Editing an antibody Fv against a DUF2778 domain-containing protein

The surface this antibody covers consists of a helix carrying arginines and a leucine, a bit of strand, and loops mixing polar, hydrophobic and basic residues. It belongs to a DUF2778 domain-containing protein from Enterobacterales. All structures and binding changes here are computed, not measured.

Target sequence: MAHWTYRQSTGELFRDNKFIERGYSGVLTNKNNPDREQVRGMGPIPRGTWKIGSTGTGNGPLTITLIHIRGNSYARDMSTFRMHGEKRHGTPGFASAGCIIMGPRTRLLVSNDHGALLEVIR

Starting Fv, numbered sequentially along each chain: VH: QVQLVESGGGVVQPGRSLRLSCAASGFTLSDSFMHWVRQAPGKGLEWVAVIYGLSNVKSYIESVKGRFTISRDNSKNTLYLQMNSLRVEDTAVYYCALTPVENPGSIDNWGQGTLVTVSS VL: DVVMTQSPLSLAVTLGQPASISCRSTQSLEDYDDGDPVNWFQQRPGQSPRRLIYKVSERDSGVPDRFSGSESGTDFTLKISRVEAEDVGLYYCMQGSQDPYTFGQGTKVEIK

Predicted starting complex, target first:
């Protein structure tokens, strides 16, 4: 089972320590800011251990549910965290209220590892 | 060139099973979403199921859930639809269809279809 | 489920005149840069469907430029600027934004 890592500060995603893609999580001055992970609706996905869950279409095709396992979620895990794509209409870079934004090939790779862990780090 | 060729259709009685195949060429299944779409005689199009490339992530319309299973064999570049507990309302032409990963939510290539008739 | 409602269901058009087919969704189709909320398909008599338009307004390869697509809110439109004899057939919209993917009822286009 692959091990995934997302770095909050850079938006970089790794699979088994191999760089896959640079995306983002969070919006405005909170985007990719580890010191803002507690801010509901704006900060990046909180540090900790997450699990790659089911894939569906909640935020467009290849929307992947992320399930909190360990770490402080600041009760933000009461809302669904996901990995999904950039919005077609509206301002680019504003698709995330905390979800991880990645391209479709990256999301396909992640979806293939249902049940694998995703470590979110600073 | 992308080609999709369905096979396995036929006439069966209600309650029986059929397995449809879709032989794909001109692309790799792992880079695409594969769908089954059906069209009852004289009726419109109805999406049935999807399987994502390498993953075993699958989705179905409610009316076939638990009866139909979409699957693939990447070594044969072939998509399957196992149809169990067939009903008269499953009678349709079944199309295999393709979405490249770069354009999720679309269907850009269609096979020729294979007719499934469920009747006594 | 998202319901796609086509209008009209049947359209008789004089050769060389424009045609317009509407498709309305019951919900806003939240879409993403790499997603495709609405496709349009043509099905000529006795044939498999063929994609005409993807991503609401992009013409597929080999589709004549007399075909165009547009959107306004939850309304999506396929236009044929000058109908030709070869345009006879069924036209379907499809939303691919949310599972299950759903088609409109189809619009039959004929020459009168």
């Amino acid at each position: 089972m692959a091990h995934w890592t997302y770095r909050q500060s850079t938006g970089e995603l790794f699979r088994d320590n191999k760089f896959i893609e640079r995306g983002y999580s969070g919006v405005l001055t909170n985007k990719n800011n580890p010191d803002r992970e507690q801010v509901r609706g704006m900060g990046p996905i909180p540090r900790g251990t997450w699990k790659i869950g089911s894939t569906g279409t909640g935020n467009g095709p290849l929307t992947i549910t992320l399930i909190h396992i360990r770490g402080n979620s600041y009760a933000r895990d009461m809302s669904t965290f996901r990995m999904h794509g950039e919005k077609r209409h509206g301002t680019p870079g504003f698709a995330s209220a905390g979800c991880i934004i990645m391209g479709p090939r990256t999301r396909l790779l992640v979806s293939n590892d249902h049940g694998a862990l995703l470590e979110v780090i600073r | 060139q992308v080609q999709l060729v369905e096979s396995g259709g036929g006439v069966v009685q209600p309650g029986r099973s059929l397995r449809l195949s879709c032989a794909a060429s001109g692309f790799t299944l792992s880079d695409s979403f594969m769908h089954w779409v059906r069209q009852a005689p004289g009726k419109g199009l109805e999406w049935v199921a999807v399987i994502y490339g390498l993953s075993n992530v699958k989705s179905y319309i409610e009316s076939v859930k638990g009866r139909f299973t979409i699957s693939r064999d990447n070594s044969k570049n072939t998509l399957y639809l196992q149809m169990n507990s067939l009903r008269v309302e499953d009678t349709a032409v079944y199309y295999c269809a393709l979405t490249p990963v770069e354009n999720p939510g679309s269907i850009d290539n269609w096979g020729q279809g294979t007719l499934v008739t469920v009747s006594s | 489920d998202v319901v796609m409602t086509q209008s009209p269901l049947s359209l008789a058009v004089t050769l060389g005149q424009p045609a317009s087919i509407s498709c309305r969704s019951t919900q806003s189709l939240e879409d993403y840069d790499d997603g495709d909320p609405v496709n349009w398909f043509q099905q000529r008599p006795g044939q498999s469907p063929r994609r005409l338009i993807y991503k609401v307004s992009e013409r597929d390869s080999g589709v004549p430029d007399r075909f165009s697509g547009s959107e306004s809110g939850t309304d999506f439109t396929l236009k044929i600027s000058r109908v030709e004899a070869e345009d006879v057939g069924l036209y379907y919209c499809m939303q691919g934004s949310q599972d299950p993917y759903t088609f409109g009822q189809g619009t039959k286009v004929e020459i009168k």

Round 1 tries heavy-chain p.Val101Glu in CDR-H3, where the valine rests against target Pro104, Arg105 and Leu108. With this edit, predicted binding goes down. No reliable pose emerges, but the patch probably suits a nonpolar side chain better than a carboxylate, despite the nearby arginine.

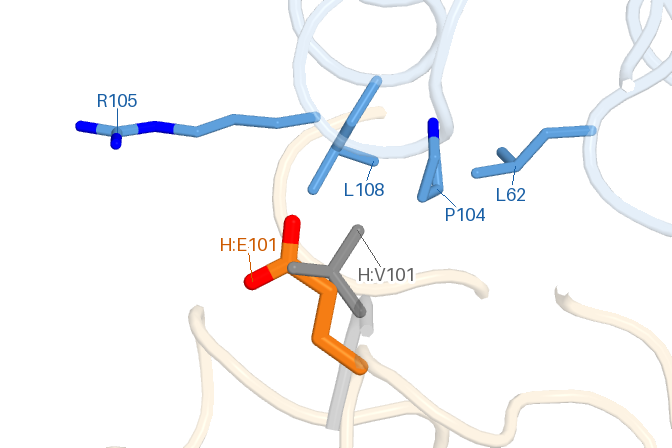
Heavy-chain p.Val101Glu near target Pro104, Arg105 and Leu108, with the old side chain gray, the new one orange and target residues blue. Throughout, dashed lines are the polar contacts of just the one model drawn; the text counts only contacts that most of the models share.

Round 2 tries light-chain p.Asp34Leu in CDR-L1. The aspartate touches target Pro104 and forms a salt bridge with target Arg107. Placed in the running best, still the starting Fv, the edit shifts predicted binding unfavorably. The pose is uncertain, though losing the charge pair is a likely cause.

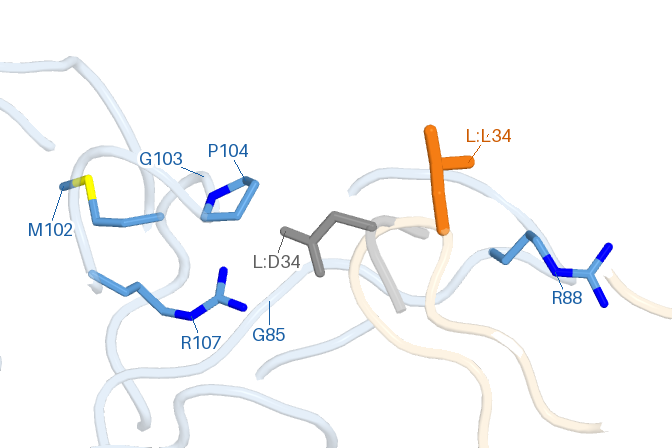
Light-chain p.Asp34Leu near target Pro104 and Arg107.

Round 3 combines heavy-chain p.Gly105Arg with light-chain p.Tyr32Phe/p.Asp33Gln/p.Asp34Tyr. The glycine grazes target Pro61, the tyrosine hydrogen-bonds to target Asn59, and the aspartates hold the target's Glu86 backbone and Arg107, respectively. The set seems to hurt predicted binding badly, and no dependable pose results. Removing both a hydroxyl and a salt bridge could explain that, but no single edit can be blamed.

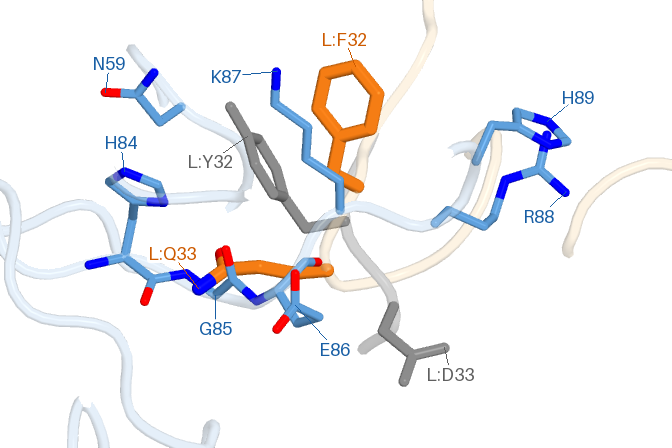
Light-chain p.Tyr32Phe/p.Asp33Gln laid onto the earlier pose, near target Asn59 and Glu86.

Round 4 tries light-chain p.Glu30Asp in CDR-L1, where the glutamate has no steady contact. The variant is predicted to outperform the running best and replaces it. The aspartate sits against target Gly60 and hydrogen-bonds to its backbone, while heavy-chain Val57 picks up target Ser111. The charge is unchanged, so the shorter side chain may simply fit this loop better.

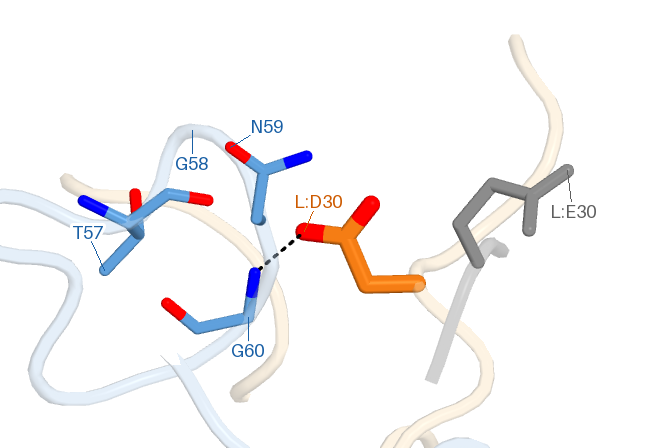
Light-chain p.Glu30Asp near target Asn59 and Gly60.

Round 5 tries heavy-chain p.Gly53Lys in CDR-H2, where the glycine just brushes target Leu108 and Asn112. The edit appears to compromise predicted binding severely. Without a trustworthy pose, my guess is that lysine has no room so close to the helix.

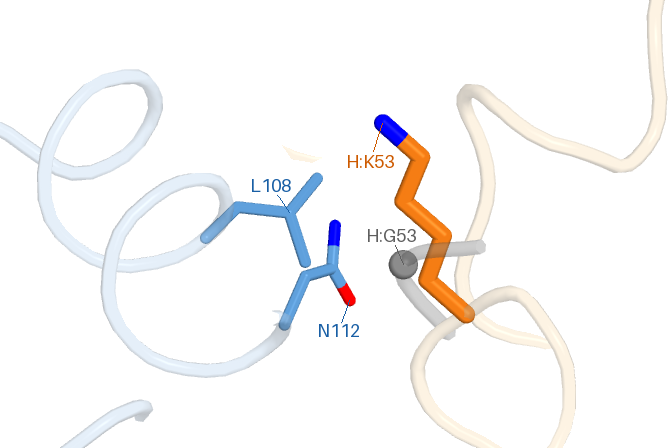
Heavy-chain p.Gly53Lys near target Leu108 and Asn112.

Round 6 tries heavy-chain p.Ser55Gln in CDR-H2. The serine touches target Asn112 in the starting model but has no steady contact in the running best. With glutamine, predicted binding goes up, and the edit is kept. It lies against target Asn112 and hydrogen-bonds to its backbone, probably thanks to its longer reach. Heavy-chain Pro104 also meets target Pro104, while heavy-chain Val57 lets go of target Ser111.

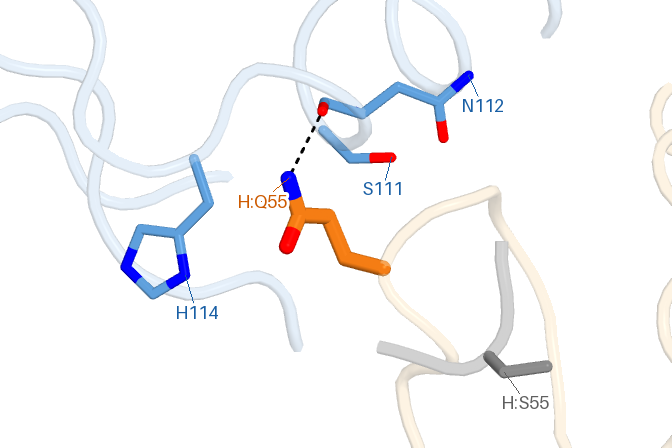
Heavy-chain p.Ser55Gln near target Asn112 and His114, with the old binder laid onto the new pose.

Round 7 tries heavy-chain p.Val101His, replacing the valine that leans on target Arg105 and Leu108. This shifts predicted binding very unfavorably and leaves no convincing pose. Histidine and glutamate are both larger and more polar than valine, which suggests a snug hydrophobic site.

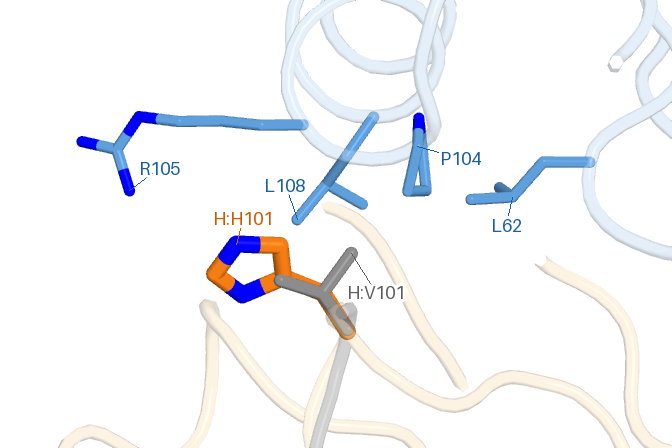
Heavy-chain p.Val101His near target Arg105 and Leu108.

Round 8 tries heavy-chain p.Glu102Arg in CDR-H3, where the glutamate pairs with target Arg105. The edit seems to hurt predicted binding. The new arginine only skims target Pro104, and light-chain Pro37 loses target Arg88. Trading a salt bridge for a like charge is the probable cost.

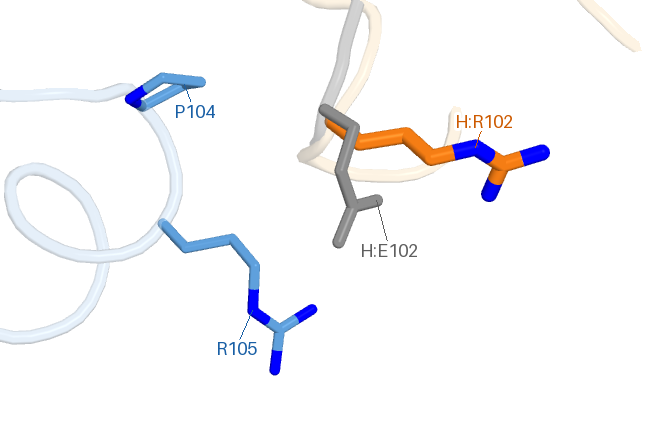
Heavy-chain p.Glu102Arg near target Pro104 and Arg105.

Round 9 combines heavy-chain p.Val57Lys with light-chain p.Leu29Tyr/p.Asp99Ser. The valine grazes target Thr55, the leucine grazes target Arg88, and the CDR-L3 aspartate bonds through its backbone to target Thr57. The set is predicted to outperform the running best and is carried forward.

The lysine lies along target Thr55 and Ser111 and hydrogen-bonds to target His114. The tyrosine's backbone bonds to target Arg88, and the serine retains target Thr57. Heavy-chain Gln55 and light-chain Gln98 gain bonds to the target backbone at His114 and Thr57, respectively. This wider polar network plausibly helps, though the credit cannot be divided.

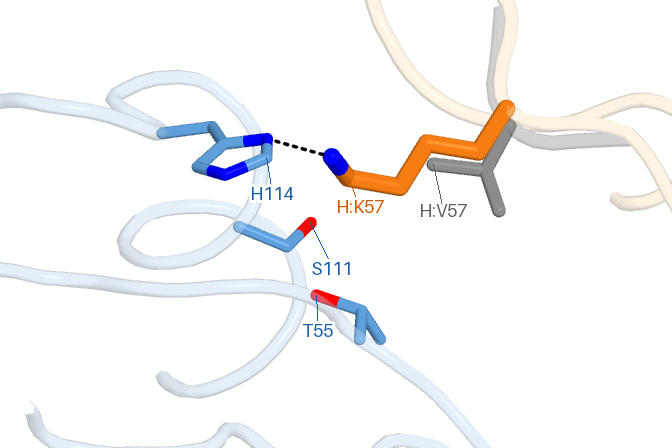
Heavy-chain p.Val57Lys near target Thr55, Ser111 and His114.

Round 10 tries heavy-chain p.Pro100Thr/p.Asn103Asp/p.Asp108Glu, at three CDR-H3 positions without steady target contacts. The set appears to compromise predicted binding heavily. The new residues make no steady contacts either, and light-chain Tyr29 loses its bond to target Arg88. The contacts do not explain so large a drop.

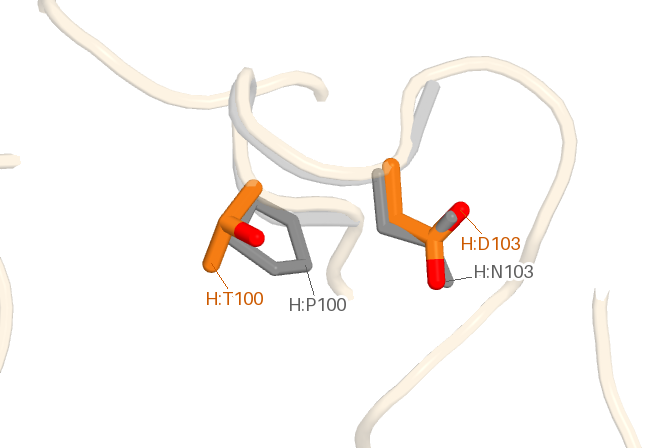
Heavy-chain p.Pro100Thr/p.Asn103Asp, with no target residue close enough to draw.

Round 11 tries light-chain p.Tyr32Asp, where the ring rests on target Asn59. With this edit, predicted binding goes down sharply. The aspartate hardly reaches target Asn59, Glu86 and Lys87, and some other light-chain contacts with target Arg88 and Thr57 disappear. The ring's bulk may help seat the light chain.

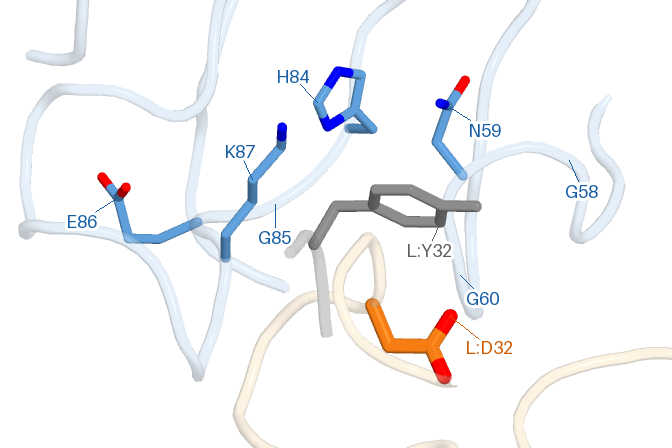
Light-chain p.Tyr32Asp near target Asn59, Glu86 and Lys87.

Round 12 combines heavy-chain p.Gln55Ser/p.Asn103Asp/p.Asp108Glu with light-chain p.Ser99Asp. The glutamine bonds to the target backbone at Asn112 and His114, the light-chain serine holds target Thr57, and the other two lack steady contacts. Placed in the running best, the set shifts predicted binding very unfavorably, with no reliable pose. Losing glutamine's reach may contribute, but two edits are also shared with round 10.

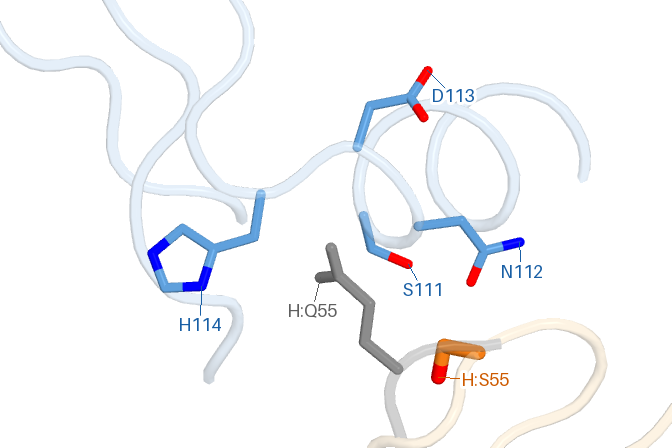
Heavy-chain p.Gln55Ser near target Asn112 and His114.

Round 13 tries light-chain p.Asp30Glu/p.Ser97Glu/p.Ser99Arg. The aspartate by now only brushes target Lys87, Arg88 and His89. Light-chain Ser97 grazes target Thr57, Gly60 and Pro61, and light-chain Ser99 holds target Thr57. The set seems to hurt predicted binding.

The arginine keeps the backbone bond to target Thr57, and light-chain Glu30 and Asp31 gain salt bridges to target Lys87 and Arg88. However, light-chain Tyr29 and Glu71 lose hydrogen bonds to target Arg88 and His89. These mixed changes give no clear cause, and extra salt bridges evidently guarantee nothing.

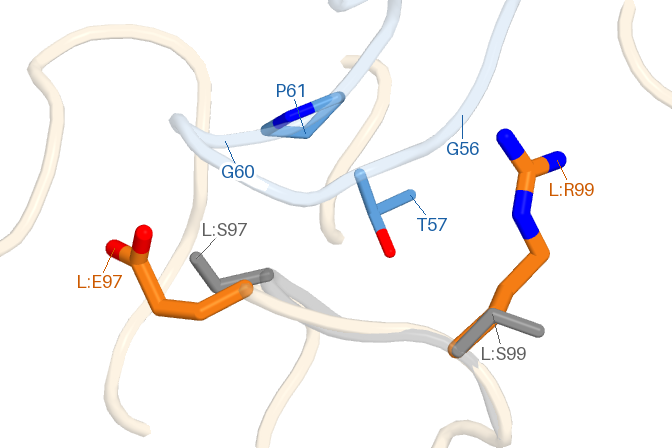
Light-chain p.Ser97Glu/p.Ser99Arg near target Thr57, Gly60 and Pro61.

Round 14 tries heavy-chain p.Phe33Tyr in CDR-H1, where the ring sits against target Leu62. The variant is predicted to underperform the running best by a wide margin. Its pose is unresolved, but the added hydroxyl may be crowded or buried without a partner.

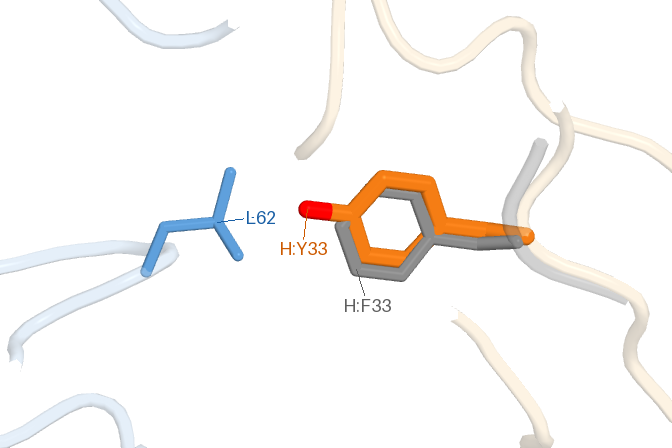
Heavy-chain p.Phe33Tyr laid onto the earlier pose, near target Leu62.

Round 15 tries light-chain p.Asp33Tyr, where the aspartate bonds backbone to backbone with target Glu86. The edit appears neutral for predicted binding and is not kept. The tyrosine hydrogen-bonds to target Asn59 and touches target His84 and Lys87, while light-chain Tyr32 trades target Asn59 for Thr57. Heavy-chain Gln55 and light-chain Gln98 each lose a hydrogen bond, so gains and losses probably cancel.

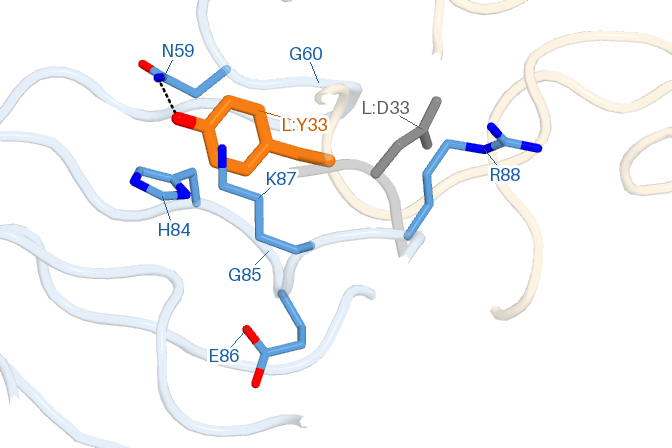
Light-chain p.Asp33Tyr near target Asn59, His84 and Lys87.

Round 16 combines heavy-chain p.Ser30Asn/p.Pro100Thr/p.Asp108Glu with light-chain p.Tyr101Lys. The serine grazes target Leu108, and the others have no steady contacts. With this set, predicted binding goes up, and it becomes the running best. The new residues add no contacts and heavy-chain Tyr52 loses target Thr55, so the gain is unexplained. Two of these edits also appear in round 10, which casts suspicion on heavy-chain p.Asn103Asp there without isolating it.

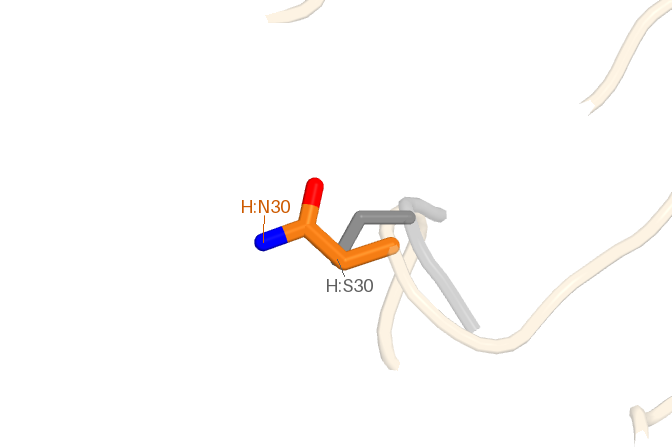
Heavy-chain p.Ser30Asn, with no target residue close enough to draw.

The overall best is the round 16 design, carrying heavy-chain p.Ser30Asn/p.Ser55Gln/p.Val57Lys/p.Pro100Thr/p.Asp108Glu and light-chain p.Leu29Tyr/p.Glu30Asp/p.Asp99Ser/p.Tyr101Lys. It is predicted to bind far better than the start, with moderate confidence in the modelled interface.

Final Fv: VH: QVQLVESGGGVVQPGRSLRLSCAASGFTLNDSFMHWVRQAPGKGLEWVAVIYGLQNKKSYIESVKGRFTISRDNSKNTLYLQMNSLRVEDTAVYYCALTTVENPGSIENWGQGTLVTVSS VL: DVVMTQSPLSLAVTLGQPASISCRSTQSYDDYDDGDPVNWFQQRPGQSPRRLIYKVSERDSGVPDRFSGSESGTDFTLKISRVEAEDVGLYYCMQGSQSPKTFGQGTKVEIK

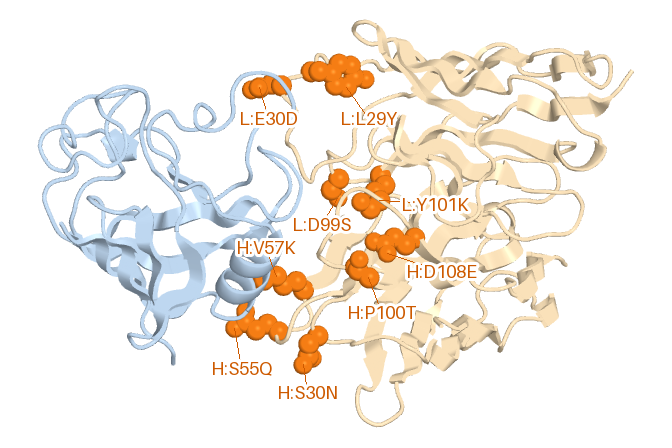
The whole final complex, with the target pale blue, the binder pale orange and side chains that differ from the start as orange spheres.

Against this target, the predictions favor acids facing the helix arginines: heavy-chain Asp31 and Glu102 for target Arg105, and light-chain Asp34 for target Arg107. They favor compact, nonpolar heavy-chain Val101 on that helix, heavy-chain Phe33 on target Leu62, and the ring of light-chain Tyr32 on target Asn59. Around the helix end they favor long polar side chains, namely heavy-chain Gln55 and, less certainly, Lys57. At light-chain position 30 they prefer aspartate to glutamate.

They argue against lysine at heavy-chain Gly53, a hydroxyl on heavy-chain Phe33, larger polar residues at heavy-chain Val101, and removing the acid at heavy-chain Glu102 or light-chain Asp34. I would also be wary of heavy-chain p.Asn103Asp, since both sets containing it are predicted to bind far worse.